The target is FliT from Shewanella, the flagella biosynthesis chaperone for FliD.

Target sequence: MDTNLETTNAKIEDLLNQIEQTAAENDDSDKLVLLLLDSIRERQISIDSMINDAVDDTFAPSLSKQLKLTESFSRRASQIMSHRQNLLNLKRTHQRQVKVYQNIDANR

Starting binder: MSEEEEEEEEEEIEEIEKEIKRKIKFLPKKDQKRFEKELEKAMKSPDPKRYLRVLPFHILQNAIKLQKIRIKRLFKVFKGEKKEEEE

Predicted starting complex, target first:
């Protein structure tokens, strides 16, 4: 059986690249994010299959690679989300002209 | 704007809501309940589209977190590490 994992990883990379280059308010971006959710689900199925096939520690390098990729996907998704969240907060602050409080919150 | 543009936006928002509901099913039941409630709040807001652009990323991060946990557990087993301390 073909492993779909590397194909799915490439699809996720491509979707993240497209989302990162697309304006947050663009309707195409909304569709890309939904496709990204589908691809992450496909990845879960492929990872479960890989885990079921991994019978000993010779699979440790492959698991380490996937863990690093998973962390990379998590960071990129978090960065995109933070940007979109900031845009939502900025629109409210622009209407109220209360920018300073957002900077204090962002510092912790 | 025109009535036609307003109608198309409402249909788009409803389609996005339907898609997000489907994606929520990827998650464990406790997380499904949480995100379904957040989706309901977004749809009741004055501007649902703003929140619908962020909500899928919360779902995405939850799903990626679950993947990371599952890989880490198996990776620890392969290193021959017995659980002496849960963290």
């Amino acid at each position: 059986m073909d492993t779909n994992l590397e194909t799915t990883n490439a699809k996720i990379e491509d979707l993240l690249n497209q989302i990162e280059q697309t304006a947050a308010e663009n309707d195409d971006s909304d569709k890309l994010v939904l496709l990204l959710l589908d691809s992450i689900r496909e990845r879960q199925i492929s990872i479960d299959s890989m885990i079921n096939d991994a019978v000993d520690d010779t699979f440790a390098p492959s698991l380490s690679k996937q863990l690093k990729l998973t962390e990379s996907f998590s960071r990129r998704a978090s960065q995109i989300m933070s940007h979109r969240q900031n845009l939502l907060n900025l629109k409210r602050t622009h209407q109220r002209q209360v920018k300073v409080y957002q900077n204090i919150d962002a510092n912790r | 704007m025109s009535e036609e543009e307003e109608e198309e936006e409402e249909e788009e928002i409803e389609e996005i809501e339907k898609e997000i509901k489907r994606k929520i099913k990827f998650l464990p039941k406790k997380d499904q309940k949480r995100f379904e409630k957040e989706l309901e709040k977004a749809m009741k807001s004055p501007d649902p589209k703003r929140y619908l652009r962020v909500l899928p990323f919360h779902i995405l991060q939850n799903a990626i977190k679950l993947q990371k946990i599952r890989i880490k557990r198996l990776f620890k087993v392969f290193k021959g590490e017995k659980k002496e301390e849960e963290e």

None of these binders has been made or tested; all structures and binding effects are computed predictions.

## Mutant 1: F75L/F78E

On the binder's third helix, F75 touches target A60, L63 and S64, and F78 touches target A54, D56, D57 and L63. Is F75L/F78E stronger than the starting design, weaker, or unchanged?

Prediction: No change. L75 still reaches target A60 and L63, while E78 meets only F59. Neither ring seems essential, and the starting design remains the current lead.

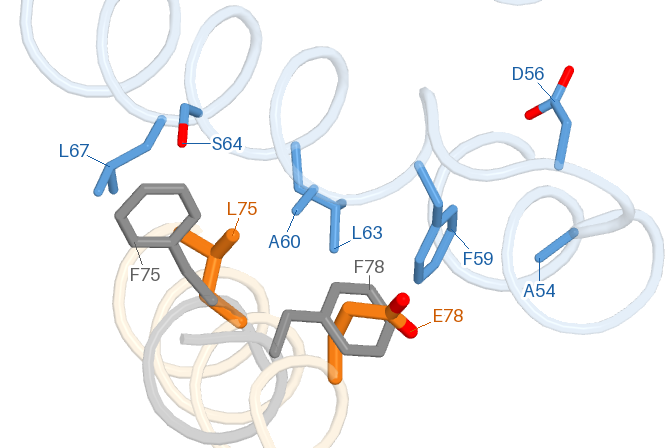
F78E and F75L near target F59, A60 and L63, with old side chains gray, new ones orange and target residues blue. In every panel, a dashed line is a polar contact in that particular model; the discussion ignores those that don't recur across predictions.

## Mutant 2: V54T/I64T

Binder V54 rests on target Q85, and I64 sits against target I40, T70, F73 and S74. Does V54T/I64T retain, exceed or fall short of the current lead's binding?

Prediction: Retains it. T54 only grazes the target. T64 loses I40 and F73 but hydrogen-bonds to S74, perhaps offsetting the lost packing.

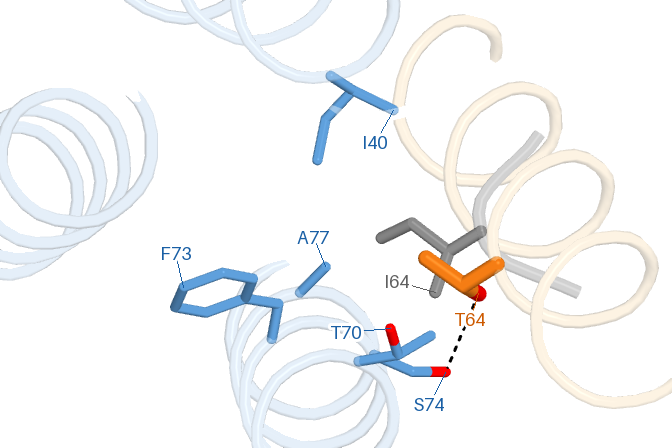
I64T with target I40, T70, F73 and S74.

## Mutant 3: I64L/F75Y

Binder I64 occupies that same largely hydrophobic patch, and F75 lies on target A60, L63 and S64. Is I64L/F75Y a better binder than the current lead?

Prediction: Yes, it's the better binder, and both changes carry forward. Each new residue keeps its predecessor's partners, so the contacts don't explain the gain. Leucine's different branching may fit more comfortably, but neither change is isolated.

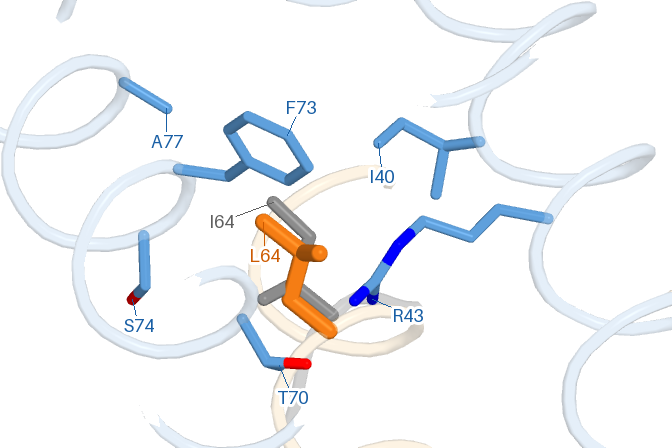
I64L with target I40, T70, F73 and S74.

## Mutant 4: E12N/E19Q/Y51F

On the binder's first helix, E12 sits near the similarly charged target D27, and E19 touches target L34. Binder Y51 contacts target L88. Where does E12N/E19Q/Y51F belong: stronger, weaker or no change?

Prediction: No change. N12 removes the charge clash, Q19 keeps L34, and F51 has no lasting contact. The repulsion may cost little to begin with.

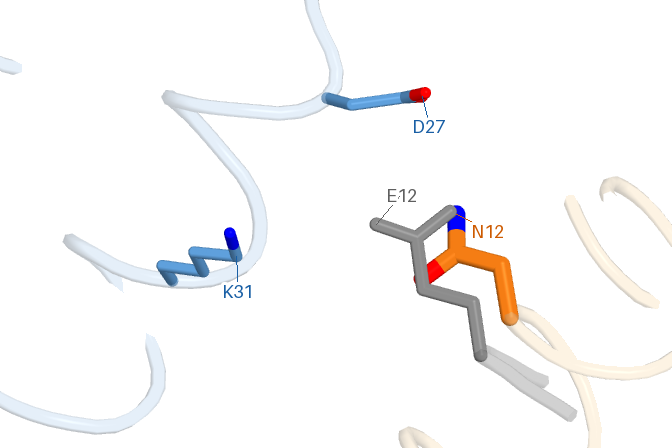
E12N near target D27 and K31.

## Mutant 5: R50E/F57M/I71L

Binder R50 touches target L88; F57 covers target V33, A77, I80, M81 and R84; and I71 meets target I47, L63, Q66 and L67. Does R50E/F57M/I71L match, exceed or fall short of the current lead?

Prediction: Exceeds it, and all three changes carry forward. E50 lies against target K91, M57 keeps everything but R84, and L71 trades L63 for I51. An acid plausibly suits the basic surface around K91, while methionine and leucine preserve hydrophobic packing. The credit can't be divided.

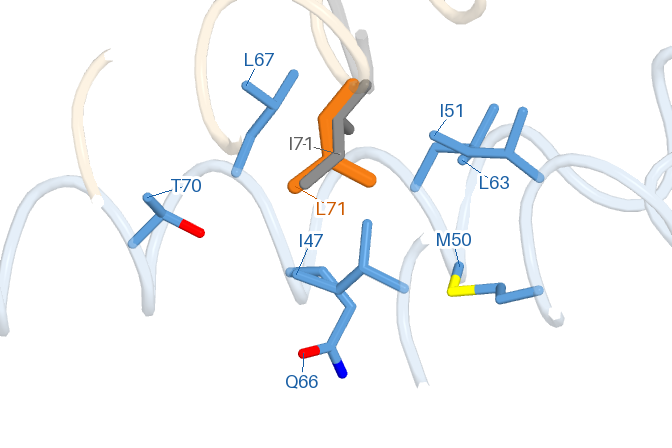
I71L among target I47, I51, L63, Q66 and L67.

## Mutant 6: F26P/Q61E/R70N

F26, in a binder loop, touches target L37, R41 and Q44. Binder Q61 hydrogen-bonds to target S74, and R70 forms a salt bridge with target D48. Does F26P/Q61E/R70N improve on the current lead?

Prediction: No, it's a poorer binder. P26 keeps only R41, E61 shifts its hydrogen bond to S78, and N70 loses the bridge. Lost loop packing or the new charge at 61 could contribute.

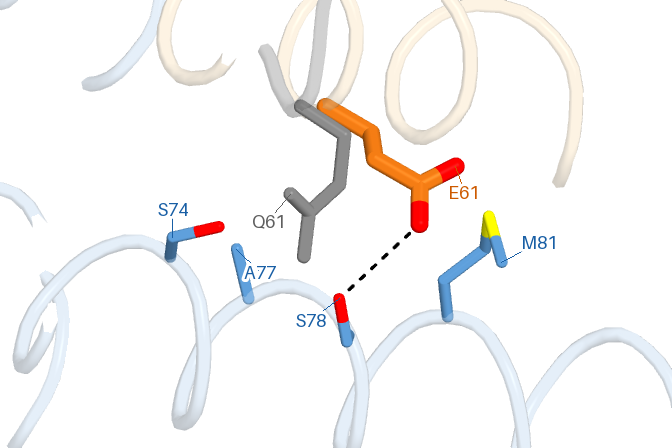
Q61E with target S74, S78 and M81.

## Mutant 7: Y51A/V54A/K82E

Binder Y51 touches target L88 and hydrogen-bonds to R92, V54 meets target R84, Q85 and L88, and K82 has no regular partner. Is Y51A/V54A/K82E stronger, weaker or unchanged?

Prediction: No change. None of the new residues stays in contact with the target, suggesting that 51 and 54 contribute little.

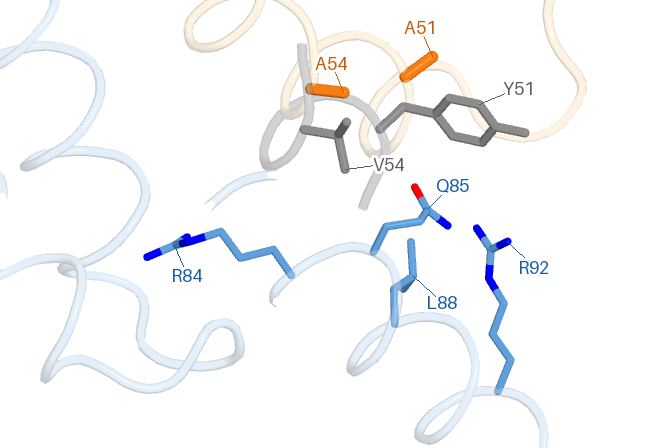
V54A and Y51A near target R84, Q85, L88 and R92.

## Mutant 8: E50D/R70E/K72M

Binder E50 touches target K91, R70 pairs with target D48, and K72 leans on target L67. Does E50D/R70E/K72M retain, exceed or fall short of the current lead's binding?

Prediction: Retains it. D50 gains a salt bridge to K91, and M72 keeps L67. E70 faces the negative D48 but hydrogen-bonds to Q44. Either the effects cancel or the D48 bridge is dispensable.

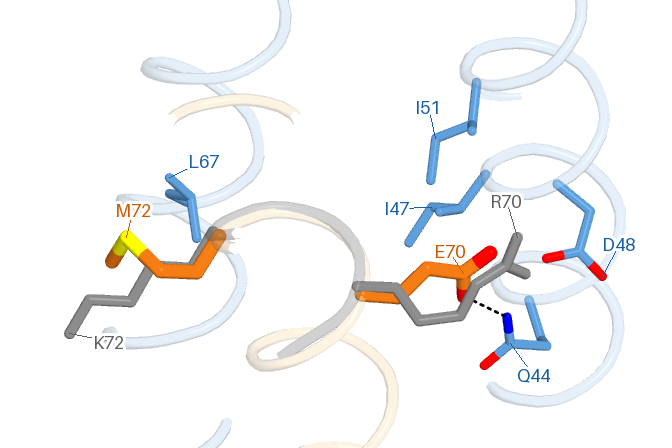
R70E and K72M with target Q44, D48 and L67.

## Mutant 9: Q61L/F78L

Binder Q61 hydrogen-bonds to target S74 and touches S78 and M81. Binder F78 spans target A54, D56, D57, A60 and L63. Is Q61L/F78L better than the current lead?

Prediction: No, they're on par. L61 packs against S74, A77, S78 and M81, perhaps compensating for the lost hydrogen bonds. L78 keeps only D56 and L63.

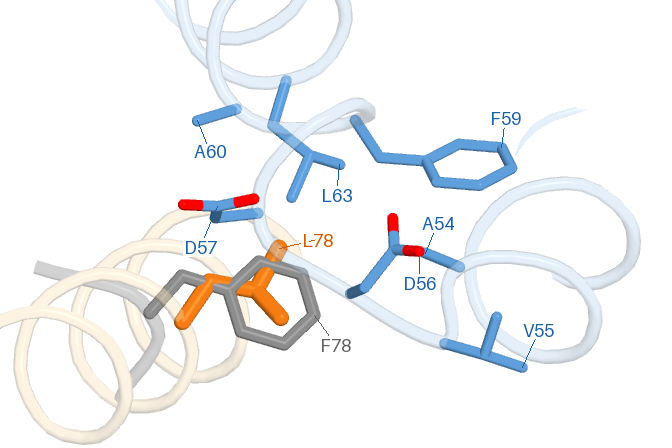
F78L near target D56, A60 and L63.

## Mutant 10: K23S/P46R/I59P

Binder K23 lies across target L34 and L37 and forms a salt bridge with D38. Binder P46, in a loop, brushes target Q95, and I59 touches target L37. Which bin takes K23S/P46R/I59P: stronger, weaker or no change?

Prediction: Weaker binder. S23 keeps only L37, R46 approaches the positive target K99, and P59 scarcely reaches L37. Proline also tends to disrupt helices, so all three changes are suspects.

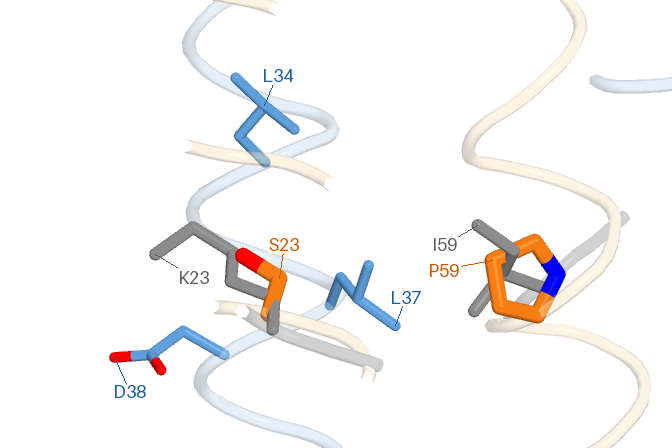
K23S and I59P with target L34, L37 and D38.

## Mutant 11: P56M/F78L

Binder P56 touches only target V33, while F78 covers target L63 and the stretch around D56. Does P56M/F78L match, exceed or fall short of the current lead?

Prediction: Matches it. M56 spreads over target D30, V33, L34 and L37, and L78 meets D56, F59 and L63. Binder F26 loses contacts, however, which may cancel any benefit.

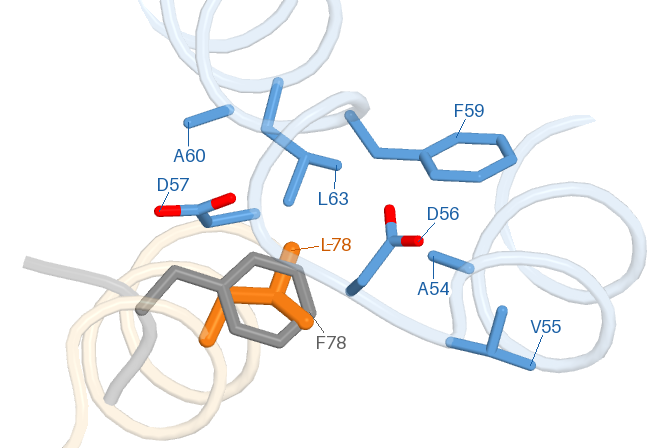
F78L beside target D56, F59 and L63.

## Mutant 12: Q61L/K68Y/F78N

Binder Q61 hydrogen-bonds to target S74, K68 forms a salt bridge with target E71, and F78 reaches from target A54 to L63. Is Q61L/K68Y/F78N the better binder?

Prediction: No, it's level with the current lead. L61 again substitutes packing, and Y68 touches L67 and T70 while hydrogen-bonding to E71. N78 makes only glancing contacts, further evidence that this position is permissive.

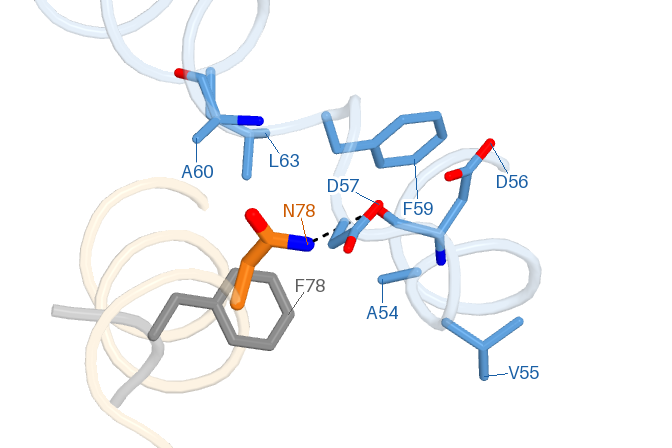
F78N near target D56, D57, F59 and L63.

## Mutant 13: K68R/L71K

Binder K68 pairs with target E71, and L71 nestles among target I47, I51, Q66 and L67. Is K68R/L71K stronger, weaker or unchanged?

Prediction: Weaker binder. R68 preserves the salt bridge, but K71 makes no sustained contact. The likely problem is placing a charge against a mostly hydrophobic surface.

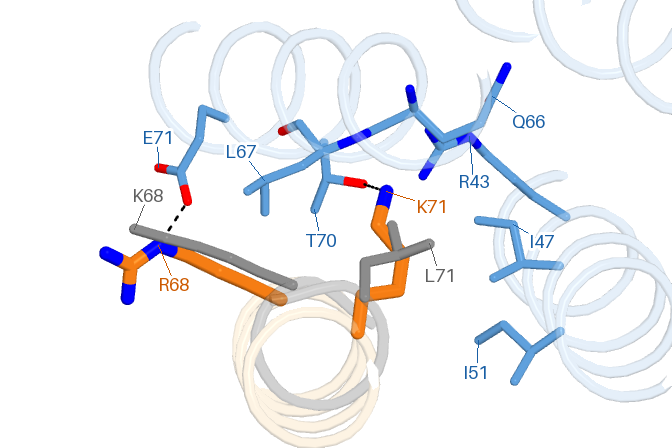
L71K and K68R with target I47, I51, L67 and E71.

## Mutant 14: K68R/Y75L

Binder K68 bridges to target E71, and Y75 lies on target A60, L63, S64 and L67. Does K68R/Y75L retain, exceed or fall short of the current lead's binding?

Prediction: Retains it. L75 keeps all four partners, so a ring seems unnecessary. R68 touches L67 and E71 without the bridge. Its tolerance here points to L71K as the cause of the previous loss.

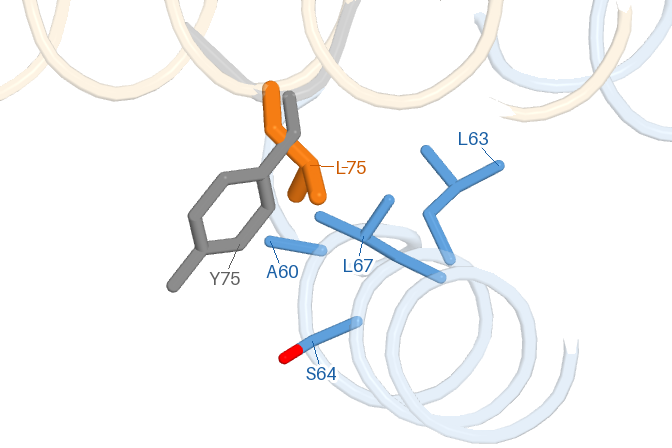
Y75L against target A60, L63, S64 and L67.

## Mutant 15: Y51V/H58I/Q61L

Binder Y51 contacts target L88 and R92, H58 touches target M81, and Q61 hydrogen-bonds to target S74. Does Y51V/H58I/Q61L beat the current lead?

Prediction: No, they're on par. V51 keeps L88, I58 just skims M81, and L61 packs as before. The hydrogen bonds from 51 and 61 both appear replaceable.

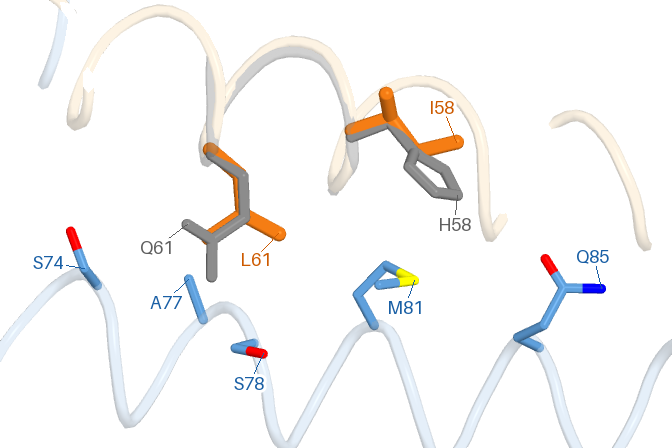
Q61L and H58I with target S74, A77, S78 and M81.

## Mutant 16: I59V/L64F/Q67N

Binder I59 touches target L37, and L64 sits against target I40, T70, F73 and S74. Binder Q67 hydrogen-bonds to target R43 and the I40 backbone. Is I59V/L64F/Q67N stronger, weaker or unchanged?

Prediction: A much weaker binder. V59 keeps L37, F64 trades T70 for A77, and N67 bonds to R43 and Q44 but loses I40. These shifts don't obviously explain so large a drop. Phenylalanine may crowd the site, or asparagine may be too short.

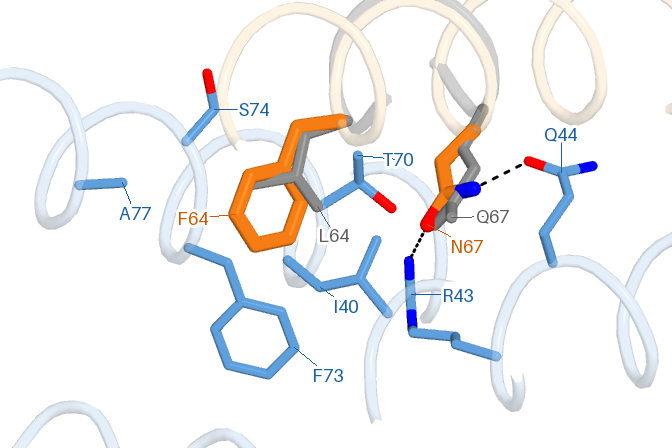
L64F and Q67N among target I40, R43, Q44, F73 and A77.

## Mutant 17: R70K/K72Y/K82R

Binder R70 pairs with target D48 and touches I51, K72 rests on target L67, and K82 has no stable contact. Does R70K/K72Y/K82R match, exceed or fall short of the current lead?

Prediction: Matches it. K70 and Y72 keep the same partners, and R82 merely brushes target D57, so the interface probably gains little.

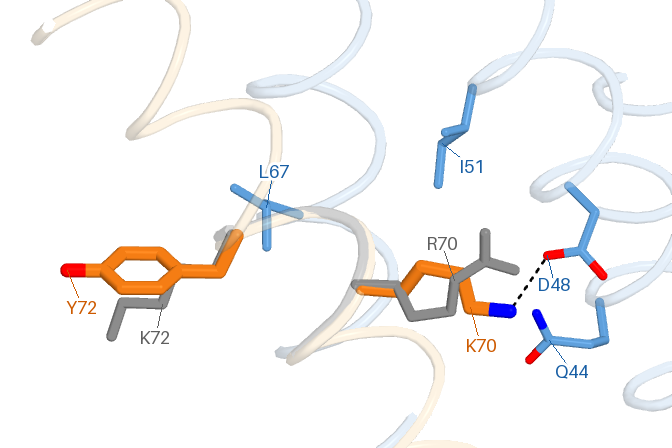
R70K and K72Y with target D48, I51 and L67.

## What FliT wants

The best design is mutant 5, which carries R50E/F57M/I64L/I71L/F75Y and is predicted to bind better than the start, with a confidently modelled interface.

Final binder: MSEEEEEEEEEEIEEIEKEIKRKIKFLPKKDQKRFEKELEKAMKSPDPKEYLRVLPMHILQNALKLQKIRLKRLYKVFKGEKKEEEE

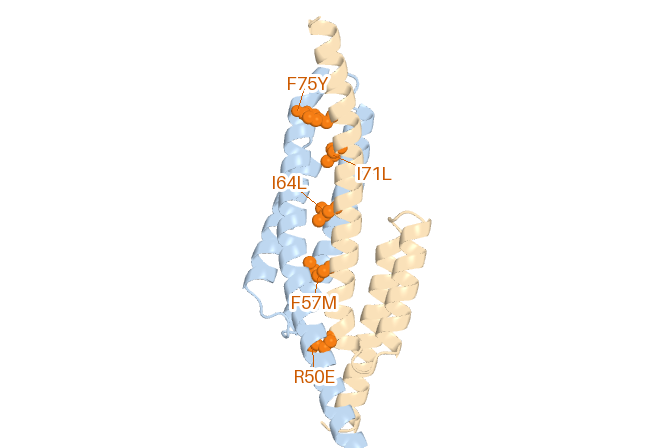
The final complex, with the target pale blue, the binder pale orange and the changed side chains as orange spheres.

The predictions favor a helix that lays hydrophobic side chains along the target's helices. Binder M57 covers target V33, I80 and M81; L60, never changed, meets target L36, L37 and I40; L64 meets target I40 and F73; and L71 meets target I47, I51 and L67. Binder position 75 accepts an aromatic residue or leucine.

Around this core, the predictions favor keeping binder Q67 for its hydrogen bonds, K23 opposite target D38, F26 near target R41, and an acid at 50 facing target K91, though none was changed alone. Binder positions 51, 54, 68, 72 and 78 are forgiving, and 61 takes glutamine or leucine.

The clearest thing to avoid is lysine at binder position 71. Proline at 26 or 59 also appears in mutants predicted to bind less well, and the largest computed loss combines a bulkier residue at 64 with shorter ones at 59 and 67.